# Interface variants of a minibinder against a Flavobacteriaceae TIR domain-containing protein

The target was a TIR domain-containing protein from Flavobacteriaceae.

Target sequence: MKIFVSYTTRDRNITRELLLKLYNELSEFETVYIDLIHNDSENKQKRVFDELESADQVVLIETESVYDSGWVKIELESAKILKKDIIKIPYNELIEFLKAEKSQWLTMYIENRRNSNKFKAFG

Starting binder sequence: SDEAERQYQAFKREAERLITEAAERAGGIHTAEQIRAKIEAVLAFYRLFRQRLEELMVEEGEEGEEARERIKENLALIGPLALRSAVPQLLAAQ

This is the structural model for those sequences.
Amino acid sequence: MKIFVSYTTRDRNITRELLLKLYNELSEFETVYIDLIHNDSENKQKRVFDELESADQVVLIETESVYDSGWVKIELESAKILKKDIIKIPYNELIEFLKAEKSQWLTMYIENRRNSNKFKAFG
Amino acid sequence: SDEAERQYQAFKREAERLITEAAERAGGIHTAEQIRAKIEAVLAFYRLFRQRLEELMVEEGEEGEEARERIKENLALIGPLALRSAVPQLLAAQ
Repeated sequence: MKIFVSYTTRDRNITRELLLKLYNELSEFETVYIDLIHNDSENKQKRVFDELESADQVVLIETESVYDSGWVKIELESAKILKKDIIKIPYNELIEFLKAEKSQWLTMYIENRRNSNKFKAFG
Repeated sequence: SDEAERQYQAFKREAERLITEAAERAGGIHTAEQIRAKIEAVLAFYRLFRQRLEELMVEEGEEGEEARERIKENLALIGPLALRSAVPQLLAAQ
């Protein structure tokens, strides 16, 4: 399964080091795109939309300013029109998963949210 | 601006064409109202993305021709993406 990670660097607690740790934990089970780490394209904006279109789901890191970010708003609206599931992870929960250094816990969290979103199709 | 309106009208014409064609390929099982609703949903998302891009330009302090060109370029990317999503939805069983 392919994951597109949405986040804002407007919040200083989102660092390259945090994103690399998240990538390492998820990449054992999933194909993961994180723009700050992976976008080496000449047309960076086209790369973002191509990766969103090919993704199976979006994982949003919820930090204090994330919903105020113009780029995050664009990514979430794009995910909606593309019918991509959006899995939200509060920052504090993400940090606890990464401290545990057990990729299965983060994967289980995402899988549980994925299944819950499927049941929302009835209501 | 005239350019933004021409871009929207070109997108609208393409959306009407592709969505109508997809409904025909699905075997004519969709009502005219369902086809129109899908077209309007795509156009509504296009206009929403334009609004979000305009907000982003203000946030970044871009204005004038540079801002309009960035908006134009981003809509050229997101518009076709929305259409490619809409066609499979019509071809899949409801």

All structures and binding effects reported here came from computation, not measurement.

## Binder contacts around target Phe49, Glu77 and Leu82

The first step, L81D, lowered predicted affinity relative to the starting design, which remained the incumbent. Leu81, in binder helix 3, had packed against target Phe49, Glu53 and Leu82, and the variant could not be placed reliably on the target. Aspartate probably gave up that nonpolar packing while bringing a negative charge near Glu53.

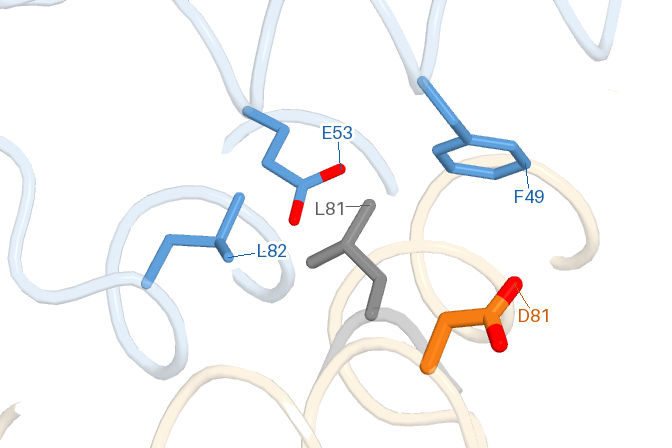
L81D is overlaid on the earlier pose beside target Phe49, Glu53 and Leu82, with the old side chain gray, the new one orange and target residues blue. Dashes in these pictures mark polar contacts in a single prediction; the text goes by what most predictions agree on, which may be fewer bonds.

Following I78L, the binder was predicted to hold the target more tightly, and this variant became the incumbent. In helix 3, Ile78 had rested against target Phe49, whereas Leu78 reached target Ile74 as well. Moving the side-chain branch farther from the backbone apparently let it bridge these hydrophobic residues. Elsewhere, binder Arg52 also gained contact with Ile74, and binder Ser85 lost its hydrogen bond to the backbone of target Ile81.

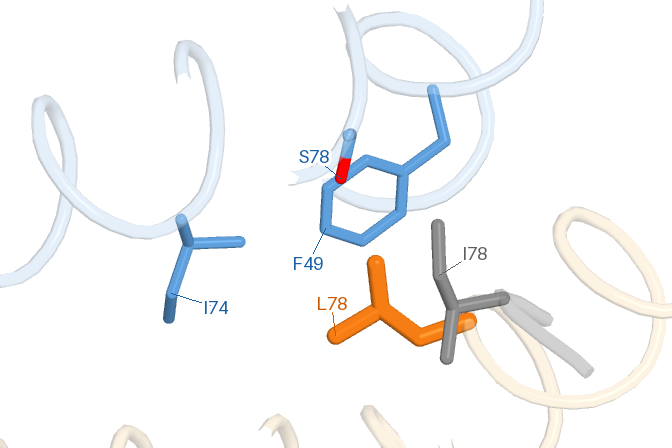
I78L is shown with target Phe49, Ile74 and Ser78.

Once L48Y+Q89R was introduced, binding was expected to fall far below that of the incumbent. Leu48 in helix 2 had lain against target Glu77, while Gln89 in helix 3 had hydrogen-bonded to the backbone of target Ile81 and packed against target Lys83. No dependable complex emerged. Tyrosine may have been too bulky, or arginine may have been repelled by Lys83, but the step did not separate these effects.

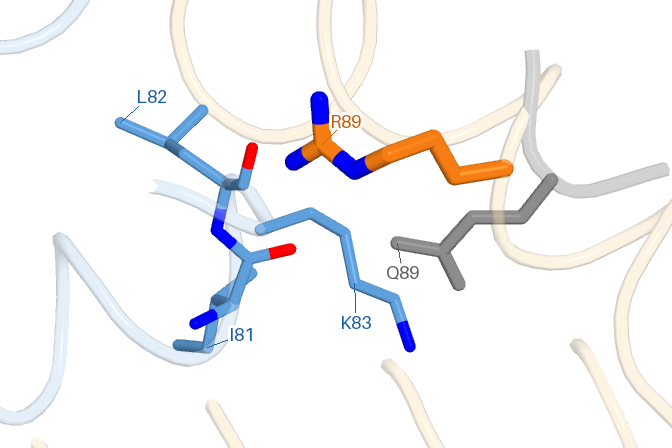
Q89R is overlaid on the earlier pose near target Ile81, Leu82 and Lys83.

The L48V+L78F variant was predicted to leave the binder far less able to bind, and its position on the target was uncertain. Valine shortened the binder side chain that had met target Glu77, and it is less suited to a helix than leucine. Phenylalanine put a rigid ring where binder Leu78 had fitted against target Phe49 and Ile74. Either replacement could have been responsible.

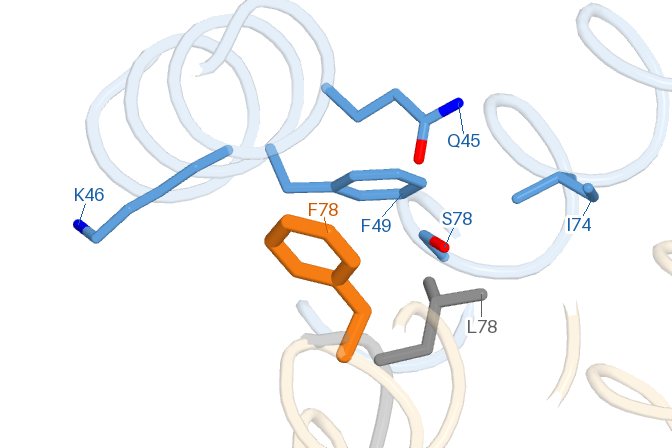
L78F is shown among target Gln45, Lys46, Phe49, Ile74 and Ser78.

The binder bearing N74H was modelled as engaging the target far less tightly than the incumbent did. Asn74 in helix 3 had only grazed target Gln45, Phe49 and Trp71, yet histidine left no convincing bound arrangement. Such light contacts did not explain the size of the loss, although there may have been too little room for a ring.

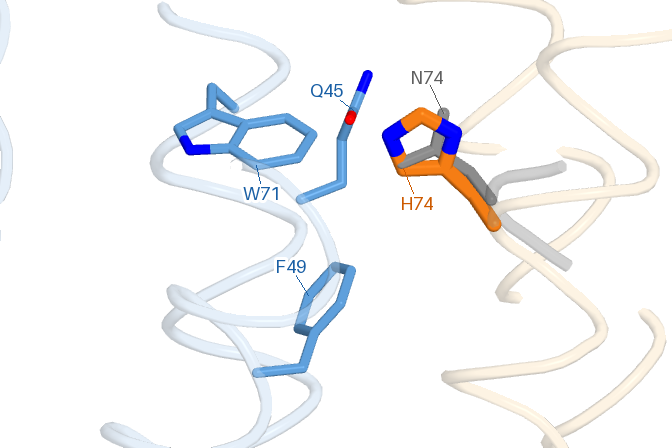
N74H is shown with target Gln45, Phe49 and Trp71.

## The helix 2 glutamates opposite target Arg10 and Trp71

The E59G+S85T replacements greatly reduced predicted affinity and left the binding mode unresolved. Glu59 in helix 2 had formed a salt bridge with target Arg10 and a hydrogen bond to the backbone of target Gly70, while Ser85 in helix 3 had touched target Leu82. Glycine cannot form that salt bridge and tends to loosen helices, and threonine adds a branch close to the backbone. Both may have contributed.

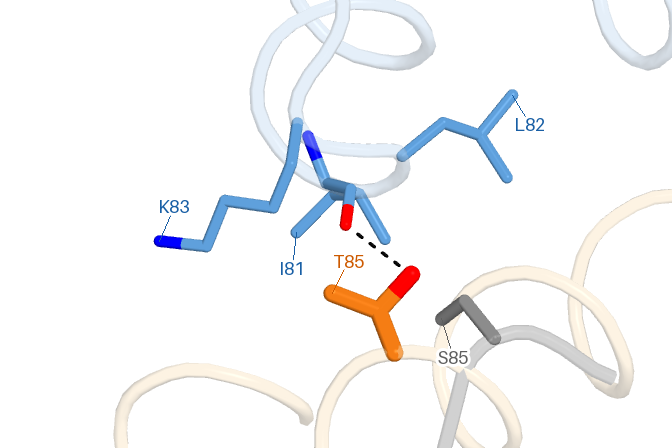
S85T is shown beside target Ile81, Leu82 and Lys83.

The next step was E59R, for which computed affinity was far lower than the incumbent's. The replacement reversed the charge of the binder residue that had paired with target Arg10, and no reliable complex was obtained. An attraction had probably become a repulsion, consistent with a need for an acidic side chain here.

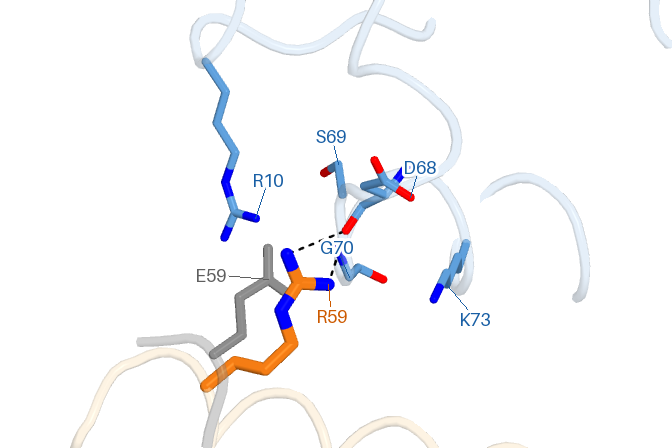
E59R is shown with target Arg10, Asp68, Ser69, Gly70 and Lys73.

Following E60S+N74H, the binder was predicted to bind far less tightly, with no well-defined placement. Serine was probably too short to keep the hydrogen bond between binder Glu60 and target Trp71. However, N74H, beside the same tryptophan, had already caused a large loss alone, so this step did not establish the cost of E60S.

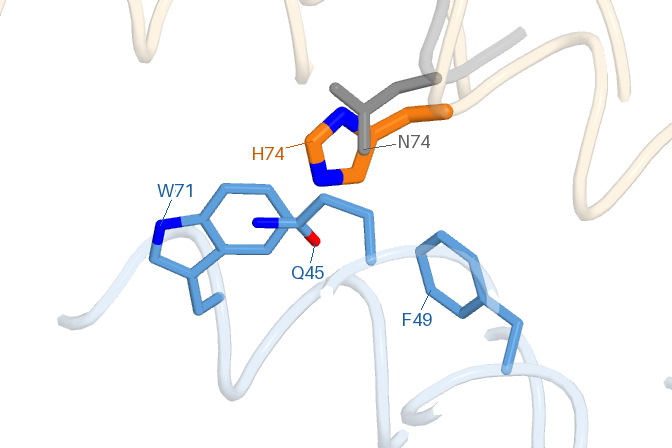
N74H is overlaid on the earlier pose beside target Gln45, Phe49 and Trp71.

## Side chains facing target Trp71 and Phe49

With L56I+S85A in place, binding was expected to increase greatly, and the variant became the incumbent, retaining I78L. Ile56 in helix 2 packed against target Gly70 and Trp71 as leucine had, and Ala85 in helix 3 kept the contact with target Leu82. Binder Leu53 and Asn74 both gained packing against Trp71. Meanwhile, binder Arg52 came close to the like-charged target Lys73, binder Phe49 lost contact with target Ser78, and binder Glu59 lost its hydrogen bond to the Gly70 backbone.

Isoleucine may have helped the binder settle around the tryptophan, and alanine, which favors helices, may have suited the nonpolar Leu82 better than serine did. Neither was tested alone, so the gain could be assigned only to the pair.

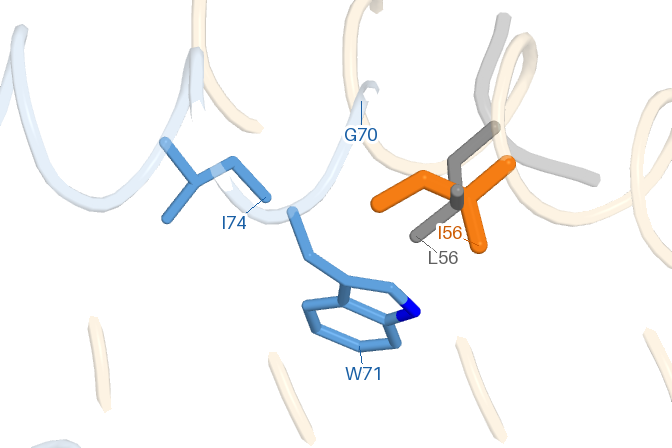
L56I is shown with target Gly70, Trp71 and Ile74.

The L77H variant was predicted to leave the binder less able to bind than the new incumbent. Leu77 in helix 3 had packed against target Gln45, Lys46 and Phe49. Histidine kept Lys46 and Phe49 but lost Gln45, while binder Phe49 regained contact with target Ser78. The flat, polar ring probably covered this patch less well than leucine.

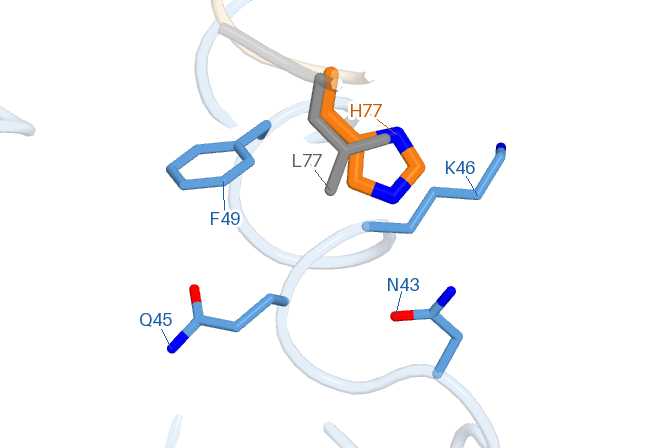
L77H is shown with target Asn43, Gln45, Lys46 and Phe49.

The binder bearing L77A+L78M engaged the target far less tightly in the prediction and could not be positioned with confidence. Both helix 3 leucines had leaned on target Phe49, with Leu77 also reaching target Gln45 and Lys46, and Leu78 reaching target Ile74. Alanine offers less nonpolar surface and methionine is more flexible, so either may have loosened this cluster.

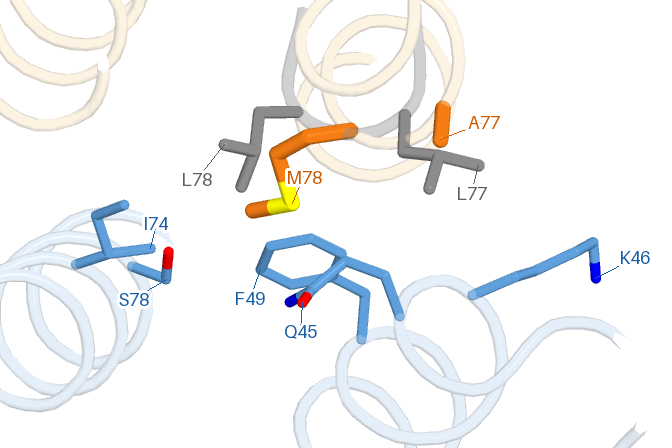
L77A+L78M is shown among target Gln45, Lys46, Phe49, Ile74 and Ser78.

The E60P+R70M replacements sharply reduced computed affinity and yielded no trustworthy complex. Binder Glu60 had hydrogen-bonded to target Trp71, which Arg70 in helix 3 had only brushed. Proline removed the bonding group and may have distorted helix 2, but a contribution from the loss of arginine could not be excluded.

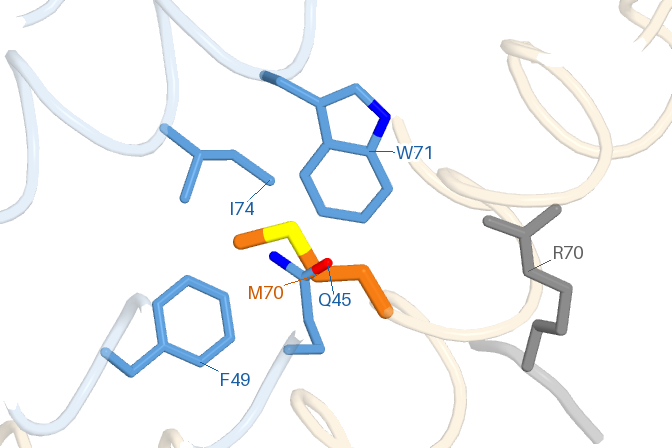
R70M is overlaid on the earlier pose near target Gln45, Phe49, Trp71 and Ile74.

E60A was considered next, and it put predicted affinity far below the incumbent's, with the bound arrangement uncertain. Alanine is well tolerated in helices, so the likeliest cause was loss of the carboxylate that had accepted a hydrogen bond from target Trp71. The serine and proline variants at this binder position had lacked that group too.

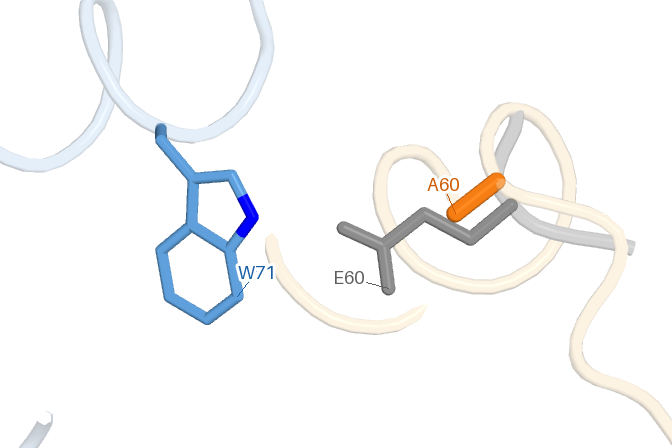
E60A is overlaid on the earlier pose next to target Trp71.

Following L53I, the binder was expected to bind far less tightly. Leu53 in helix 2 had sat against target Trp71 and Ile74, and the isoleucine variant found no reliable fit. Since these side chains are alike in size and hydrophobicity, the loss probably reflected shape. Leucine had also been preferred at binder position 78, another neighbor of Ile74.

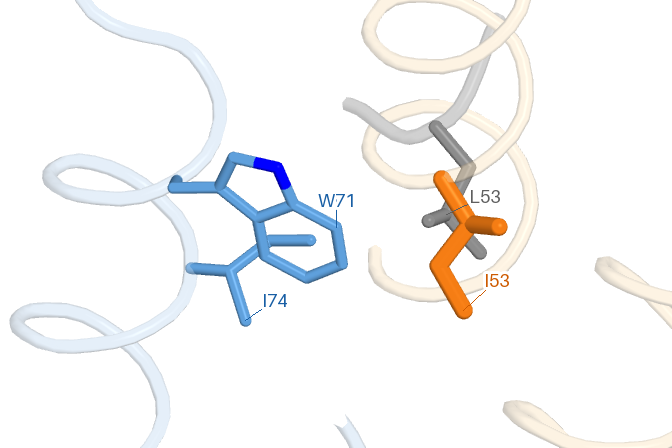
L53I is shown with target Trp71 and Ile74.

Once L77D was introduced, predicted binding decreased steeply and the complex became poorly defined. Binder Leu77 had covered target Gln45, Lys46 and Phe49. Any attraction between aspartate and Lys46 apparently could not make up for placing a short, charged group beside the aromatic ring. As with histidine, the result pointed to a preference for aliphatic packing.

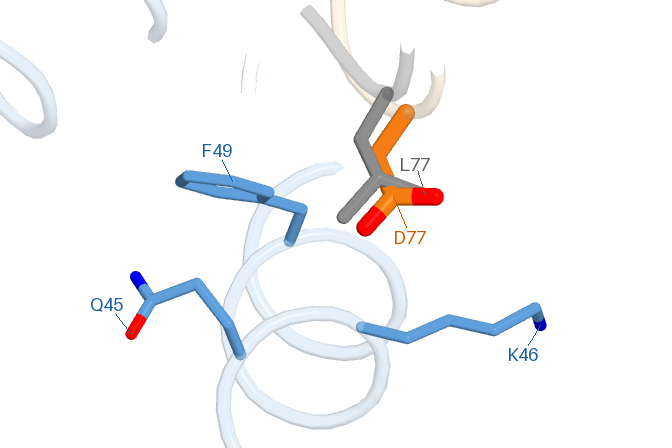
L77D is overlaid on the earlier pose beside target Gln45, Lys46 and Phe49.

## A binder loop and the target helix from Lys73 to Leu82

The H30Y variant was predicted to leave the binder about as able to bind as the incumbent, and it was not carried forward. Neither histidine nor tyrosine at this binder loop position made persistent contact with the target, which probably explained the indifference. Binder Phe49 picked up contact with target Ser78, without evident benefit.

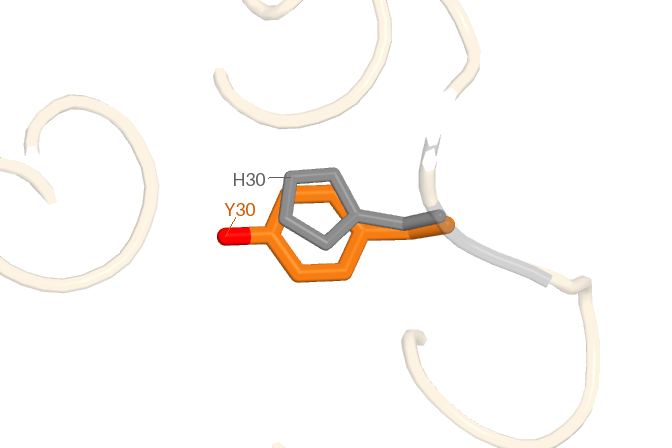
H30Y is shown with no target residue close enough to be drawn.

The binder bearing L81A was computed to engage the target far less tightly than the incumbent did. By this stage, binder Leu81 lay against target Ile81 and Leu82, and shortening it left no dependable binding mode. Together with the earlier aspartate result, this suggested that the position needed a sizeable hydrophobic side chain.

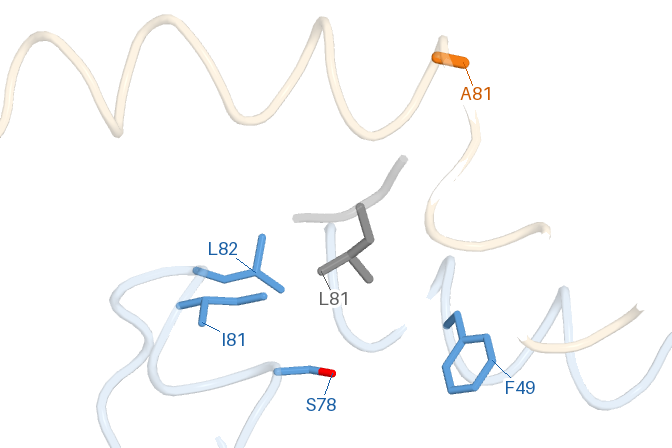
L81A is overlaid on the earlier pose near target Phe49, Ser78, Ile81 and Leu82.

The R52K replacement greatly reduced predicted affinity. Arg52 in helix 2 had packed along target Lys73, Ile74 and Glu77, forming a salt bridge with Glu77 despite the nearby positive charge of Lys73. Lysine preserved the charge, but the variant could not be placed reliably. Arginine's longer reach and broad guanidinium group may have been needed to combine packing with ion pairing.

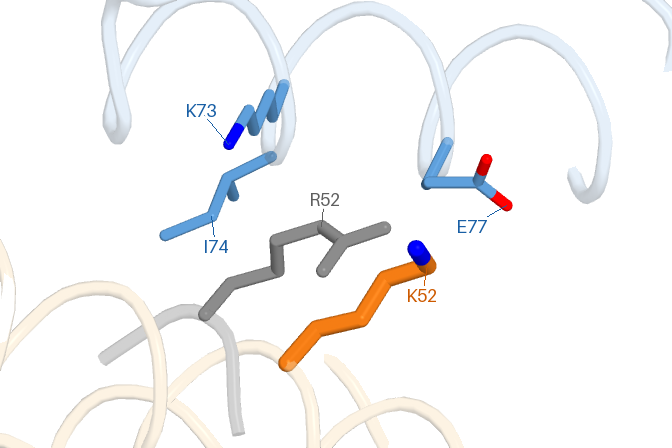
R52K is shown with target Lys73, Ile74 and Glu77.

The next step, F49A in binder helix 2, raised predicted affinity, and the variant became the incumbent. Binder Phe49 had packed against target Ile81, whereas Ala49 made only glancing contact with target Ile74. Binder Phe45 gained packing against target Glu77 and Ser78, and binder Leu81 exchanged its contact with target Ile81 for one with target Glu53. Removing the ring may have relieved crowding and let these neighbors seat better.

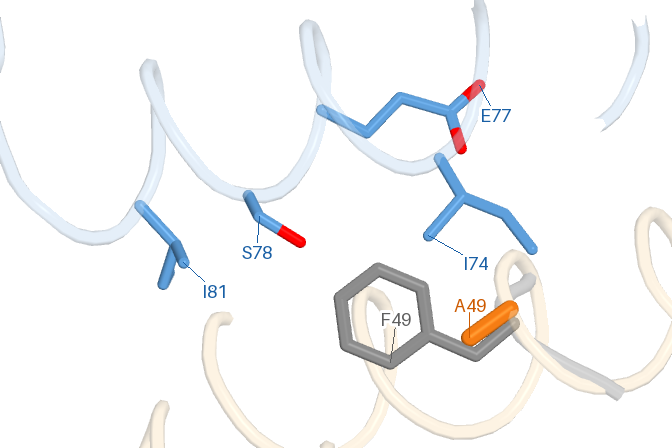
F49A is shown with target Ile74, Glu77, Ser78 and Ile81.

## The interface as a whole

The best design overall carried F49A+L56I+I78L+S85A and was predicted to bind far better than the starting design, with a confidently modelled interface.

Final binder sequence: SDEAERQYQAFKREAERLITEAAERAGGIHTAEQIRAKIEAVLAFYRLARQRLEEIMVEEGEEGEEARERIKENLALLGPLALRAAVPQLLAAQ

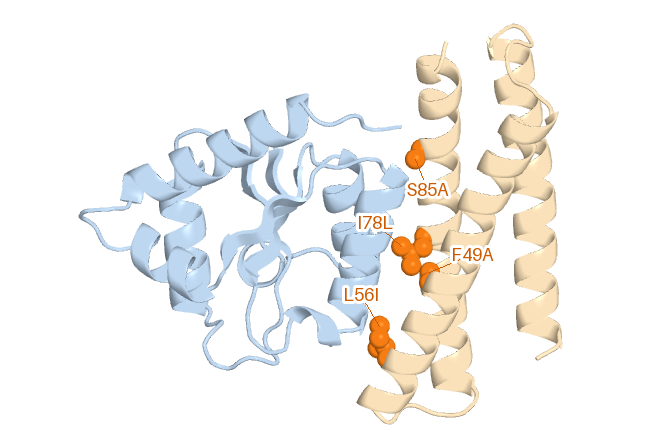
The whole final complex is shown with the target pale blue, the binder pale orange and the side chains that differ from the start as orange spheres.

The predictions favored a hydrophobic face formed by binder helices 2 and 3. Leucine was preferred at binder position 53 against target Trp71 and Ile74, at 77 and 78 against target Phe49, and at 81 against target Leu82. Binder Ile56 and Ala85 were favored as a pair, and alanine outperformed phenylalanine at binder position 49. Binder Phe45 and Leu48 completed the packing near target Glu77, and binder Gln89 bonded to the backbone of target Ile81, although none of these was varied alone.

Around that face, the favored polar side chains were binder Arg52 opposite target Glu77, binder Glu59 opposite target Arg10, and binder Glu60 opposite target Trp71. Binder Arg84 formed a salt bridge with target Glu53 whose value was not tested. The predictions argued against polar or charged residues in place of binder Leu77, aspartate or alanine in place of Leu81, histidine at 74, charge reversal at 59 and loss of the carboxylate at 60. Even isoleucine at 53 and lysine at 52 were strongly disfavored, suggesting that this target wanted a match in side-chain shape as well as in charge and hydrophobicity.